A proline in a short loop, just after a glycine–cysteine–glycine run and flanked by helices, marks this site on a DUF5655 domain-containing protein from an unclassified Microbacterium. The binder is an antibody Fv. Nothing here has been measured: every structure and every effect on binding is computed.

Target sequence, possibly one domain of the protein: MDQEPTVEQYLDGKSPEVVALYDRFIELAEGCGPFIYSVNKSAITIKGTRRGFAGVVPGDDHLRGYLDLTRAIGADPRIQRSAPYESRLFVNYFRVTSLDEMDDTFAQWLAEAYEVGRGAHLAGPKQR

Starting binder: VH: QVQLVQSGPEVKKPGASVKVSCKASGYTFIYHILSWVRQAPGQGLEWLGWINPIIGVPNYAQKFQGRVTMTTDTSTSTASMELRSLRSDDTAVYYCARGRSEKPRGLAQWVRAGLDPWGQGTLVTVSS VL: DIQMTQSPVSLSASVGDRVTITCRASQSISKYLNWYQQKPGRAPKLLIYYASYLHTGGPSRFSGRGSETEFSLTISSLQPEDFATYYCQQDYDETFTFGQGTKLEIK

Computed backbone of the complex, before any changes:
Amino acid sequence: MDQEPTVEQYLDGKSPEVVALYDRFIELAEGCGPFIYSVNKSAITIKGTRRGFAGVVPGDDHLRGYLDLTRAIGADPRIQRSAPYESRLFVNYFRVTSLDEMDDTFAQWLAEAYEVGRGAHLAGPKQR
Amino acid sequence: QVQLVQSGPEVKKPGASVKVSCKASGYTFIYHILSWVRQAPGQGLEWLGWINPIIGVPNYAQKFQGRVTMTTDTSTSTASMELRSLRSDDTAVYYCARGRSEKPRGLAQWVRAGLDPWGQGTLVTVSS
Amino acid sequence: DIQMTQSPVSLSASVGDRVTITCRASQSISKYLNWYQQKPGRAPKLLIYYASYLHTGGPSRFSGRGSETEFSLTISSLQPEDFATYYCQQDYDETFTFGQGTKLEIK
């Protein structure tokens, strides 16, 4: 059956180290709450009940991807750039080369992105 | 050994509130959502909600919106569920249960993998 | 909410029998369906996850099948310890709804 790419296809030929980076990312994402894979030719994307909130692309020696937050993540070596995205969001592009980079701070960013996936950024007035 | 230990039984009058706690051990508390499920005498299982310990954001079943508050304390690996405005039909055993994910043999992708372990349950009796 | 409907609600069987319990979802849930066993006075115990994967430590006589909206749990040869109530549960979306349960009793 000729369908969208699979996670297996994205990981085919990748080093055990890169597979471990991907596995760690998904483990942290599962800790945020339930999500659905939306794998396409551009990325392994994940989405909540309202919209996509993150995506990853395994590289040769790294994992790169993005997180959709209501803010730009400040200066951090893991964040390549941030840009406005839609009227209320910022896309934050990341690149990691080690499991240690996906720490509690990264988990916090992913949980913030997960709330975008649920549409929580649309629910009511912003708190200051 | 992964374990969830809940607070002891409660007897309450209609209109009161109850708070049930659930202490986790043997796993990394912030990497797993925690669900609350109840079972009235002679009845089936009823899901109340889950909470993401990373940022403390709950997701409640619609039936319990406005009456339930779920919180976590990551420093003690403890989750709590408070149910307010109790009625006699809130009499039940209340369970906490850990969400998990798994990469099953033969799959490249992580999947949601049910609730395990469960706490021992906390009987809450609401009677006039 | 996604509704989960189990059948039968109860059934009687003998040790050694083959038993099948079904679970129907009100919409497609892919394979995000789990099965639990519960004995009286005890917490539920995870048996099967993701429709067909036996949880660690579960007896091999338990198997799960299905996808989308139709699922079943089969016990190939009942043992005395299998008399319990069985629940299906979906974790496809943000709500983790349970079926109403199937009570399996000794004949």
């Amino acid at each position: 059956m000729d369908q969208e790419p699979t996670v297996e296809q994205y990981l085919d030929g990748k080093s055990p180290e890169v597979v471990a980076l991907y596995d760690r990312f998904i483990e942290l994402a599962e800790g945020c709450g339930p999500f659905i894979y939306s794998v396409n030719k551009s990325a392994i994307t994940i989405k909540g009940t309202r919209r996509g909130f993150a995506g990853v692309v395994p590289g040769d020696d790294h994992l790169r991807g993005y997180l959709d937050l209501t803010r730009a993540i400040g200066a951090d070596p893991r964040i390549q750039r941030s840009a406005p995205y839609e009227s209320r969001l910022f896309v934050n592009y990341f690149r990691v080369t080690s499991l240690d980079e996906m720490d509690d701070t990264f988990a916090q960013w992913l949980a913030e992105a997960y709330e975008v996936g649920r549409g929580a950024h649309l629910a009511g007035p912003k708190q200051r | 050994q992964v374990q969830l230990v809940q607070s002891g039984p409660e007897v309450k009058k209609p209109g009161a509130s109850v708070k049930v706690s659930c202490k986790a051990s043997g796993y990394t508390f912030i990497y797993h959502i925690l669900s609350w499920v109840r079972q009235a005498p002679g009845q089936g299982l009823e899901w109340l909600g889950w909470i993401n310990p990373i940022i403390g954001v709950p997701n409640y079943a619609q039936k319990f919106q406005g009456r339930v508050t779920m919180t976590t304390d990551t420093s003690t690996s403890t989750a709590s569920m408070e149910l307010r405005s109790l009625r006699s039909d809130d009499t039940a055993v209340y369970y906490c249960a850990r969400g998990r994910s798994e990469k099953p043999r033969g799959l490249a992708q992580w999947v949601r993998a049910g609730l395990d372990p469960w706490g021992q349950g906390t009987l809450v009796t609401v009677s006039s | 909410d996604i509704q989960m409907t189990q059948s039968p609600v109860s059934l009687s069987a003998s040790v050694g029998d083959r038993v099948t319990i079904t679970c129907r979802a009100s919409q497609s849930i892919s394979k995000y369906l789990n099965w639990y066993q519960q004995k009286p006075g005890r917490a539920p115990k995870l048996l099967i996850y993701y429709a067909s994967y036996l949880h660690t430590g579960g007896p091999s006589r338990f198997s799960g099948r299905g996808s989308e909206t139709e699922f079943s749990l089969t016990i190939s040869s009942l043992q005395p310890e299998d008399f319990a109530t069985y629940y299906c549960q979906q974790d496809y979306d943000e709500t983790f709804t349970f079926g109403q349960g199937t009570k399996l009793e000794i004949k």

Binder residues carry H: for the heavy chain or L: for the light, and target residues have no prefix. Numbering runs sequentially along each chain. Each trial mutates the running best, initially the starting binder, and is compared with it.

## Trial 1

Q: H:Ile33 in CDR-H1 grazes the target from Glu30 to Gly33. L:Glu94 in CDR-L3 hydrogen-bonds to Thr49 and forms a salt bridge with Arg118. Is H:Ile33→Pro + L:Glu94→Asp predicted to bind more weakly or more strongly?

A: Much more weakly. The proline rests on Gly31. The shorter aspartate still touches Thr49 and Arg118 but loses both polar bonds, probably for lack of reach. Either mutation could be responsible.

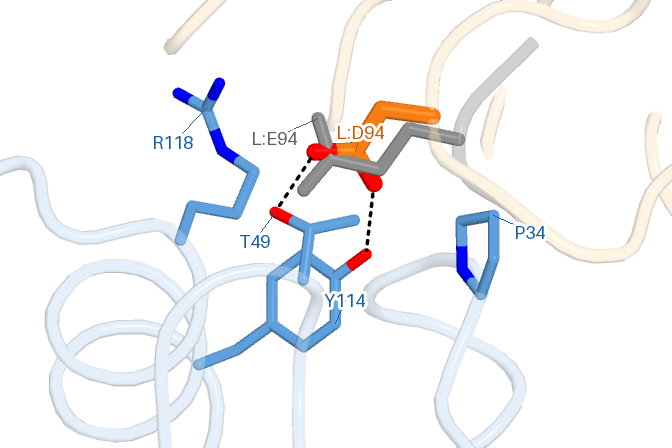
L:Glu94→Asp near Thr49 and Arg118, with the old side chain gray, the new one orange and target residues blue. In every panel, a dashed line is a polar contact in that particular model; the discussion ignores those that don't recur across predictions.

## Trial 2

Q: H:Arg100 in CDR-H3 has no lasting target contact, and L:Asp93 only brushes Pro34. Is H:Arg100→Ala + L:Asp93→Ser positive, negative or null for predicted affinity?

A: Positive, most likely, and both mutations are kept. Neither position gains contacts, but H:Tyr31 picks up Glu27 and a backbone hydrogen bond with Gly31, and H:Ile54 also meets Gly31. H:Asn59 loses its hydrogen bond to Arg118. Smaller, neutral side chains may let neighboring loops settle closer.

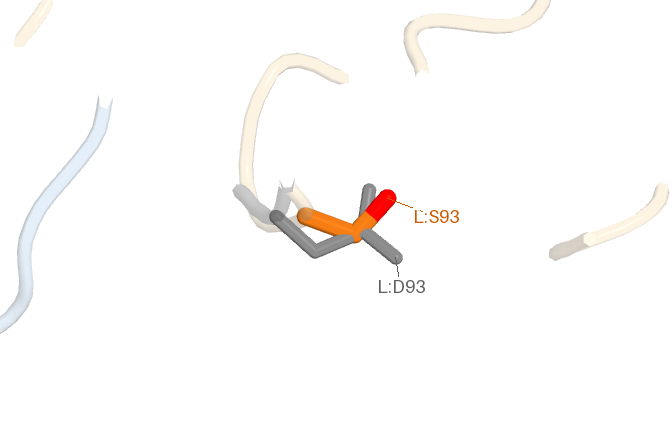
L:Asp93→Ser, with no target residue close enough to draw.

## Trial 3

Q: H:Asn52 in CDR-H2 lies against Cys32 and hydrogen-bonds to its backbone, while L:Tyr92 rests on Ile36. Where does H:Asn52→Gln + L:Tyr92→Trp fall in the prediction: stronger binder, weaker binder or no change?

A: Essentially no change, so the running best stands. Glutamine still touches Cys32, and tryptophan covers Ile36. The hydrogen bond disappears, suggesting it is dispensable unless the larger ring compensates.

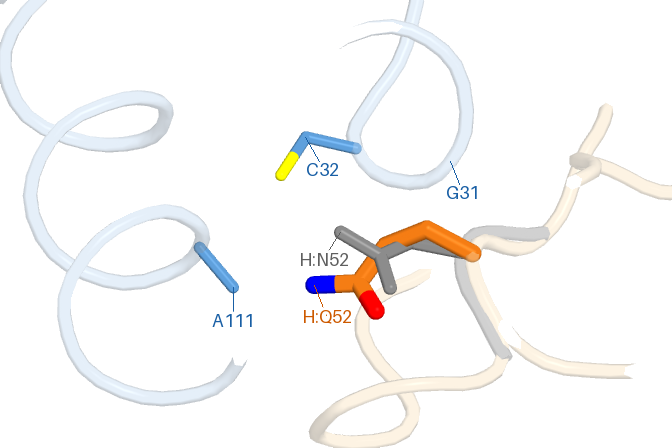
H:Asn52→Gln beside Gly31, Cys32 and Ala111.

## Trial 4

Q: H:Asn52 bonds to the Cys32 backbone, and L:Phe96 packs against Pro34. Which better describes H:Asn52→Arg + L:Phe96→Lys in the model: a stronger binder than the running best, or a weaker one?

A: A far weaker one. Arginine forms a salt bridge with Glu115 but approaches the like-charged Arg118, and lysine makes no stable contact. The binder shifts, pulling H:Trp50 off Pro34 and Tyr114. Repulsion and the loss of an aromatic partner for Pro34 are both plausible causes.

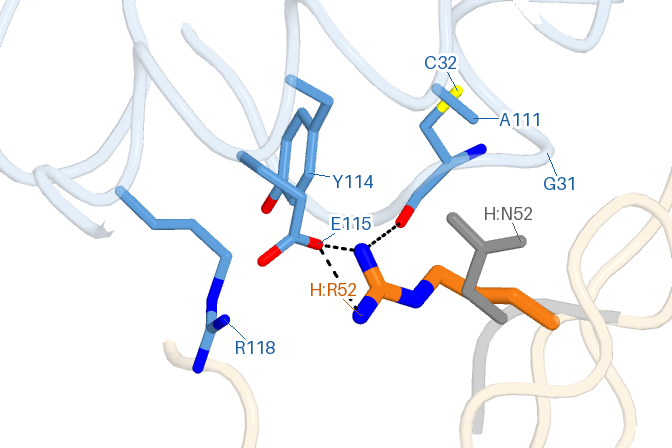
H:Asn52→Arg among Cys32, Glu115 and Arg118.

## Trial 5

Q: H:Ile33 skims the stretch from Glu30 to Pro34, and L:Tyr92 contacts Ile36. For predicted binding, is H:Ile33→Glu + L:Tyr92→Pro better, worse or a tie?

A: Far worse, with no reliable placement on the target. Glutamate may be poorly hydrated against this largely nonpolar stretch, and proline could distort CDR-L3 while removing the ring that covers Ile36.

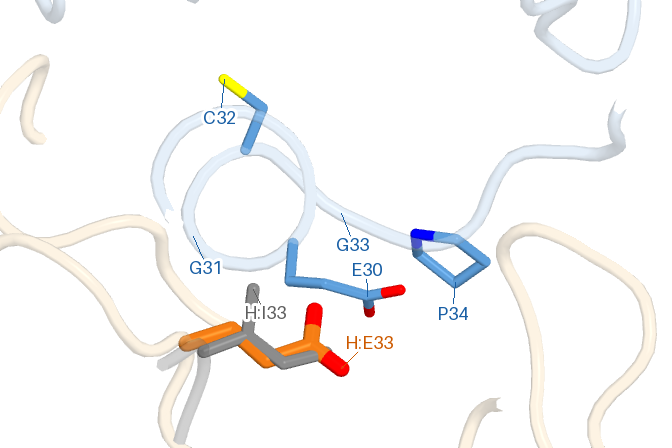
H:Ile33→Glu overlaid on the earlier design's pose, beside Glu30 through Pro34.

## Trial 6

Q: H:Trp110 in CDR-H3 packs against Asp23 and Ile26, hydrogen-bonds to Asp23, and bonds through its backbone to Tyr37. Is H:Trp110→Lys expected to enhance binding?

A: No, predicted binding is about the same, and tryptophan stays. Lysine keeps the backbone bond and trades the other contacts for a salt bridge with Glu27. On this acidic helix face, a charge pair apparently makes up for the ring.

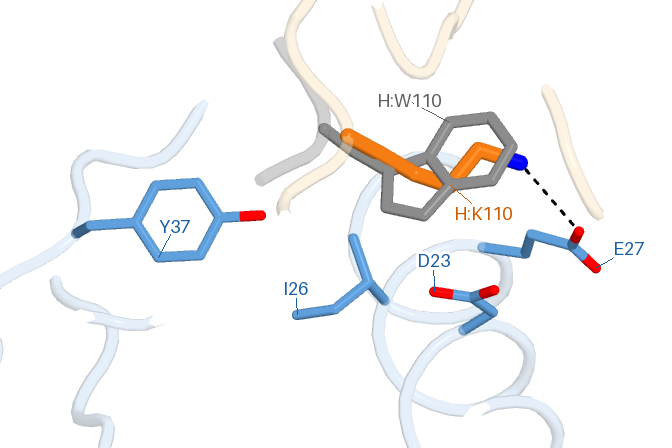
H:Trp110→Lys near Asp23, Ile26, Glu27 and Tyr37.

## Trial 7

Q: L:Asp91 in CDR-L3 makes only glancing contact with Pro34. Is predicted binding weaker or stronger with L:Asp91→Glu?

A: Weaker. Glutamate has the same charge and the same faint contact, so the interface offers no clear explanation. The extra length may fit less well within the antibody itself.

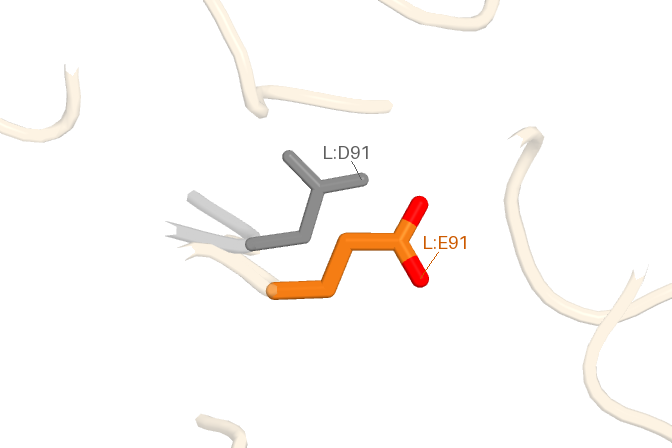
L:Asp91→Glu, with no target residue within drawing range.

## Trial 8

Q: H:Arg112 in CDR-H3 lies along Pro34 and hydrogen-bonds to the Phe35 backbone. Does H:Arg112→Pro rate as positive, negative or null for computed affinity?

A: Strongly negative, most likely. Proline has no lasting hold on the target. The binder moves, H:Tyr31 loses Glu27 and its bond with Gly31, and H:Trp50 leaves Gly33. Arginine's long, hydrogen-donating side chain probably anchors the loop, though proline may also bend CDR-H3 unfavorably.

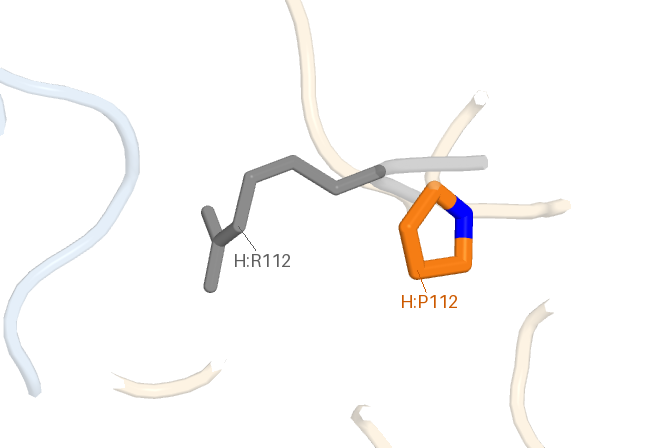
H:Arg112→Pro, with the old binder overlaid on the new pose and no target residue near enough to draw.

## Trial 9

Q: H:Ile33 lightly touches Glu30 through Pro34. Into which predicted bin does H:Ile33→Pro go on its own: stronger binder, weaker binder or no change?

A: Weaker binder, by a wide margin. Proline sits on Gly31 and H:Asn59 regains its bond to Arg118, but H:Tyr31 loses Glu27 and H:Ile54 loses Gln108. This mutation could therefore account for trial 1 by itself. With glutamate also faring badly in a pair, the position seems to need a nonpolar side chain on an ordinary backbone.

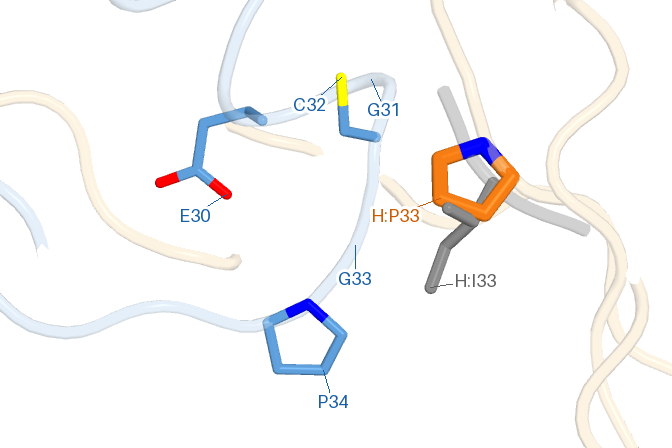
H:Ile33→Pro facing Glu30 through Pro34.

## Trial 10

Q: H:Ile54 in CDR-H2 nestles among Gly31, Cys32, Ala107, Gln108 and Ala111, while H:Arg112 holds Pro34 and the Phe35 backbone. Is H:Ile54→Arg + H:Arg112→Thr modelled as a stronger binder than the running best, or a weaker one?

A: A much weaker one, lacking any dependable pose. Arginine probably suits the snug, mostly nonpolar patch poorly. Threonine, like proline at H:112, may be too short to reach Phe35. Their effects cannot be separated.

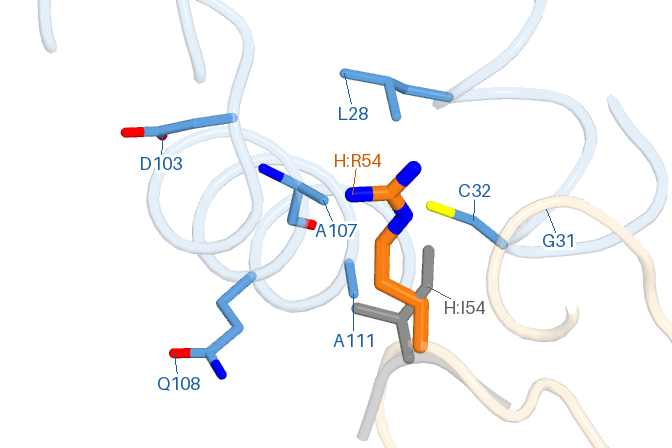
H:Ile54→Arg placed on the earlier design's pose, near Cys32, Ala107, Gln108 and Ala111.

## Trial 11

Q: H:Tyr31 hydrogen-bonds to Arg24, packs against Glu27 and Leu28, and pairs backbones with Gly31. H:Trp50 covers Gly33, Pro34 and Tyr114. Should the prediction for H:Tyr31→Leu + H:Trp50→Ile be tagged better, worse or tie?

A: Worse, and greatly so; no convincing complex emerges. Both replacements are hydrophobic, but they probably cannot match the broad, flat surfaces of the rings, and leucine has no hydroxyl for Arg24. Either loss might dominate.

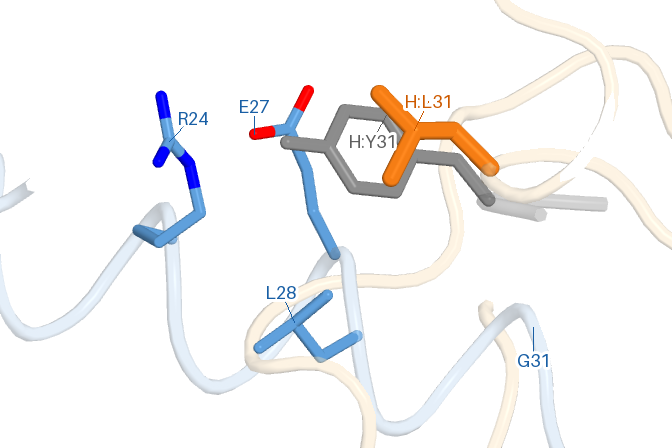
H:Tyr31→Leu set on the earlier design's pose, near Arg24, Glu27, Leu28 and Gly31.

## Trial 12

Q: In CDR-H3, H:Ser101 rests against Glu30, and H:Lys103 grazes Val19 and Asp23. Does H:Ser101→Gly + H:Lys103→Arg enhance predicted binding?

A: No, it sharply reduces it, leaving the binder's position uncertain. Such modest contacts hardly explain so large a drop. One or both mutations may disturb the shape of the long CDR-H3.

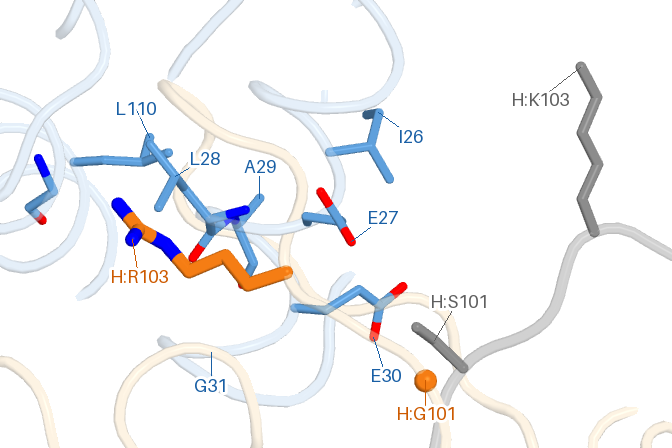
H:Ser101→Gly + H:Lys103→Arg overlaid on the earlier design's pose, with Ile26, Glu27, Glu30 and Gly31.

## Trial 13

Q: H:Ser101 contacts Glu30, and L:Ser93 just reaches Pro34. Is the binder with H:Ser101→Asp + L:Ser93→Leu expected to be weaker or stronger?

A: Far weaker, with no trustworthy pose. Aspartate could repel Glu30, and leucine could crowd CDR-L3. Both replacements of H:Ser101 accompany large losses, hinting that serine itself matters, but neither is tested alone.

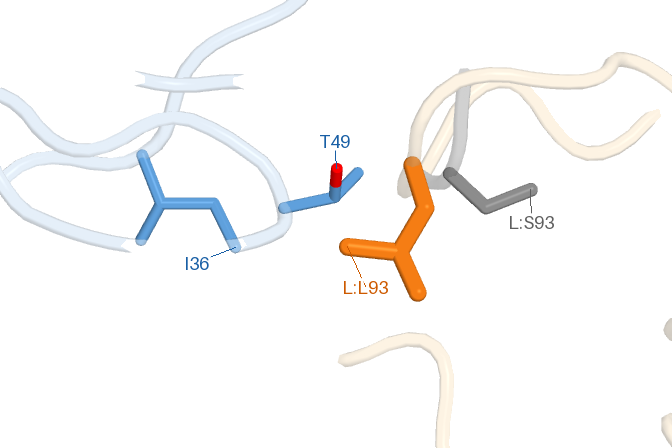
L:Ser93→Leu placed on the earlier design's pose, near Ile36 and Thr49.

## Trial 14

Q: H:Ala108 in CDR-H3 touches Val7 and Glu8, while L:Tyr53 in CDR-L2 has no consistent target contact. Is H:Ala108→Pro + L:Tyr53→Arg positive, negative or null for modelled affinity?

A: Positive, most likely, and both carry forward. Proline keeps alanine's contacts, and arginine adds none. H:Ile30 now meets Asp104, while H:Tyr31 trades Glu27 and its Gly31 bond for Ala107 and a hydrogen bond to Asp104. H:Asn52 loses its bond to Cys32. Proline may stiffen the loop usefully, or arginine may complement the acidic target from a distance.

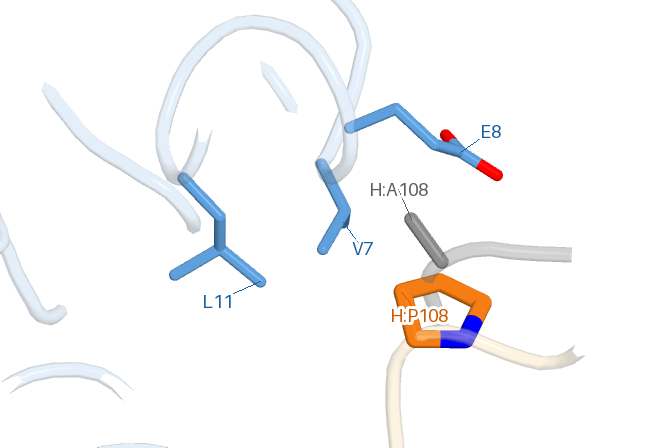
H:Ala108→Pro beside Val7, Glu8 and Leu11.

## Trial 15

Q: H:Gly99, at the base of CDR-H3, makes no sustained target contact. Does the prediction sort H:Gly99→Tyr as a stronger binder, a weaker binder or no change?

A: A stronger binder, which becomes the running best. Tyrosine packs against Gly33 and Pro34. H:Trp50 gives up Pro34 and gains Arg118, H:Ile33 leaves Gly33, and L:Tyr92 leaves Ile36. The ring probably fills space that glycine leaves empty, since aromatic faces pair well with proline and exposed glycine backbone.

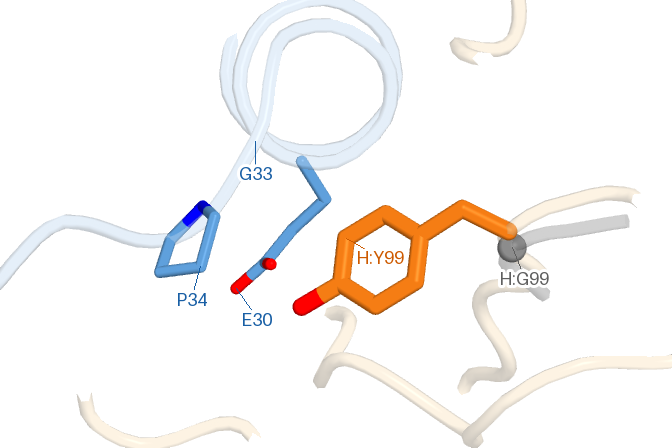
H:Gly99→Tyr near Glu30, Gly33 and Pro34.

## Trial 16

Q: H:Tyr99 covers Gly33 and Pro34, and H:Val111 brushes Glu30. Which fits the prediction for H:Tyr99→Glu + H:Val111→Asn: a stronger binder than the running best, or a weaker one?

A: A far weaker one, with no credible docking. Glutamate removes the ring and puts negative charge near Glu30, which seems unfavorable, although asparagine may also unsettle CDR-H3.

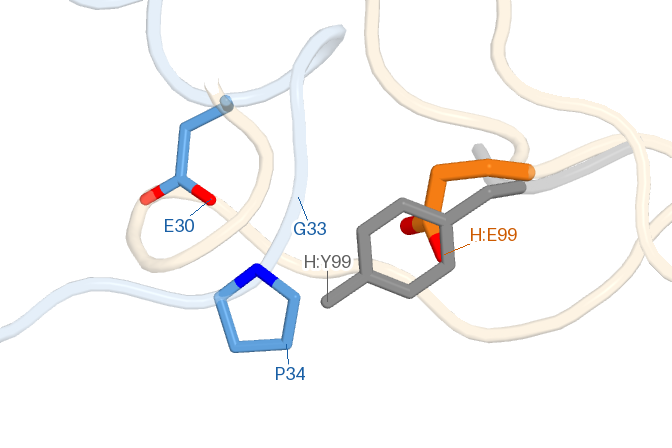
H:Tyr99→Glu set on the earlier design's pose, near Glu30, Gly33 and Pro34.

## The resulting design

The overall best comes from trial 15 and carries H:Gly99→Tyr + H:Arg100→Ala + H:Ala108→Pro + L:Tyr53→Arg + L:Asp93→Ser. It is predicted to bind far better than the starting binder, with a confidently modelled interface.

Final binder: VH: QVQLVQSGPEVKKPGASVKVSCKASGYTFIYHILSWVRQAPGQGLEWLGWINPIIGVPNYAQKFQGRVTMTTDTSTSTASMELRSLRSDDTAVYYCARYASEKPRGLPQWVRAGLDPWGQGTLVTVSS VL: DIQMTQSPVSLSASVGDRVTITCRASQSISKYLNWYQQKPGRAPKLLIYYASRLHTGGPSRFSGRGSETEFSLTISSLQPEDFATYYCQQDYSETFTFGQGTKLEIK

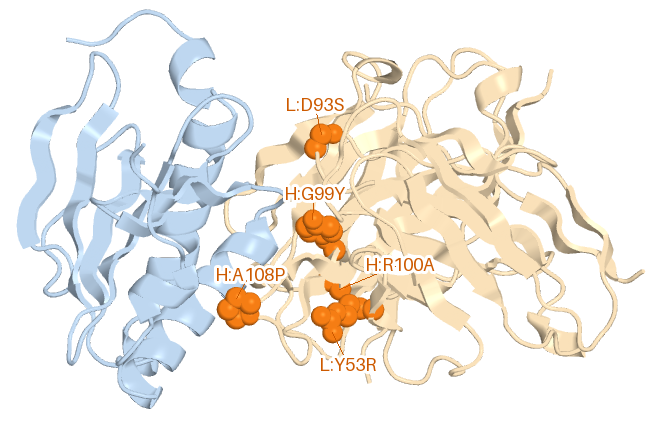
The whole final complex, with the target pale blue, the binder pale orange and the side chains that differ from the start as orange spheres.

## What this target wants

The predictions favor close cover of the loop around Pro34. H:Tyr99, the only gain traced to a single mutation, and L:Phe96 supply aromatic rings. H:Arg112 packs against Pro34, bonds to the Phe35 backbone and forms a salt bridge with Glu30. H:Ile33 touches Cys32 and pairs backbones with Gly31.

On the neighboring helices, the models favor aromatics at H:31, against Leu28 and Asp104, and H:50, against Tyr114 and Arg118. They also favor nonpolar H:Ile54 by Ala107 and a full-length L:Glu94 reaching Arg118. These preferences rest on paired mutations and are less certain. The acidic face bearing Asp23 and Glu27 accepts either tryptophan or lysine at H:110.

The predictions argue against proline at H:33 or H:112, though it is accommodated at H:108, and against lengthening L:Asp91. More tentatively, they disfavor replacing H:Ser101, stripping away the rings around Pro34, and introducing charge against the central loop or the Ala107 patch.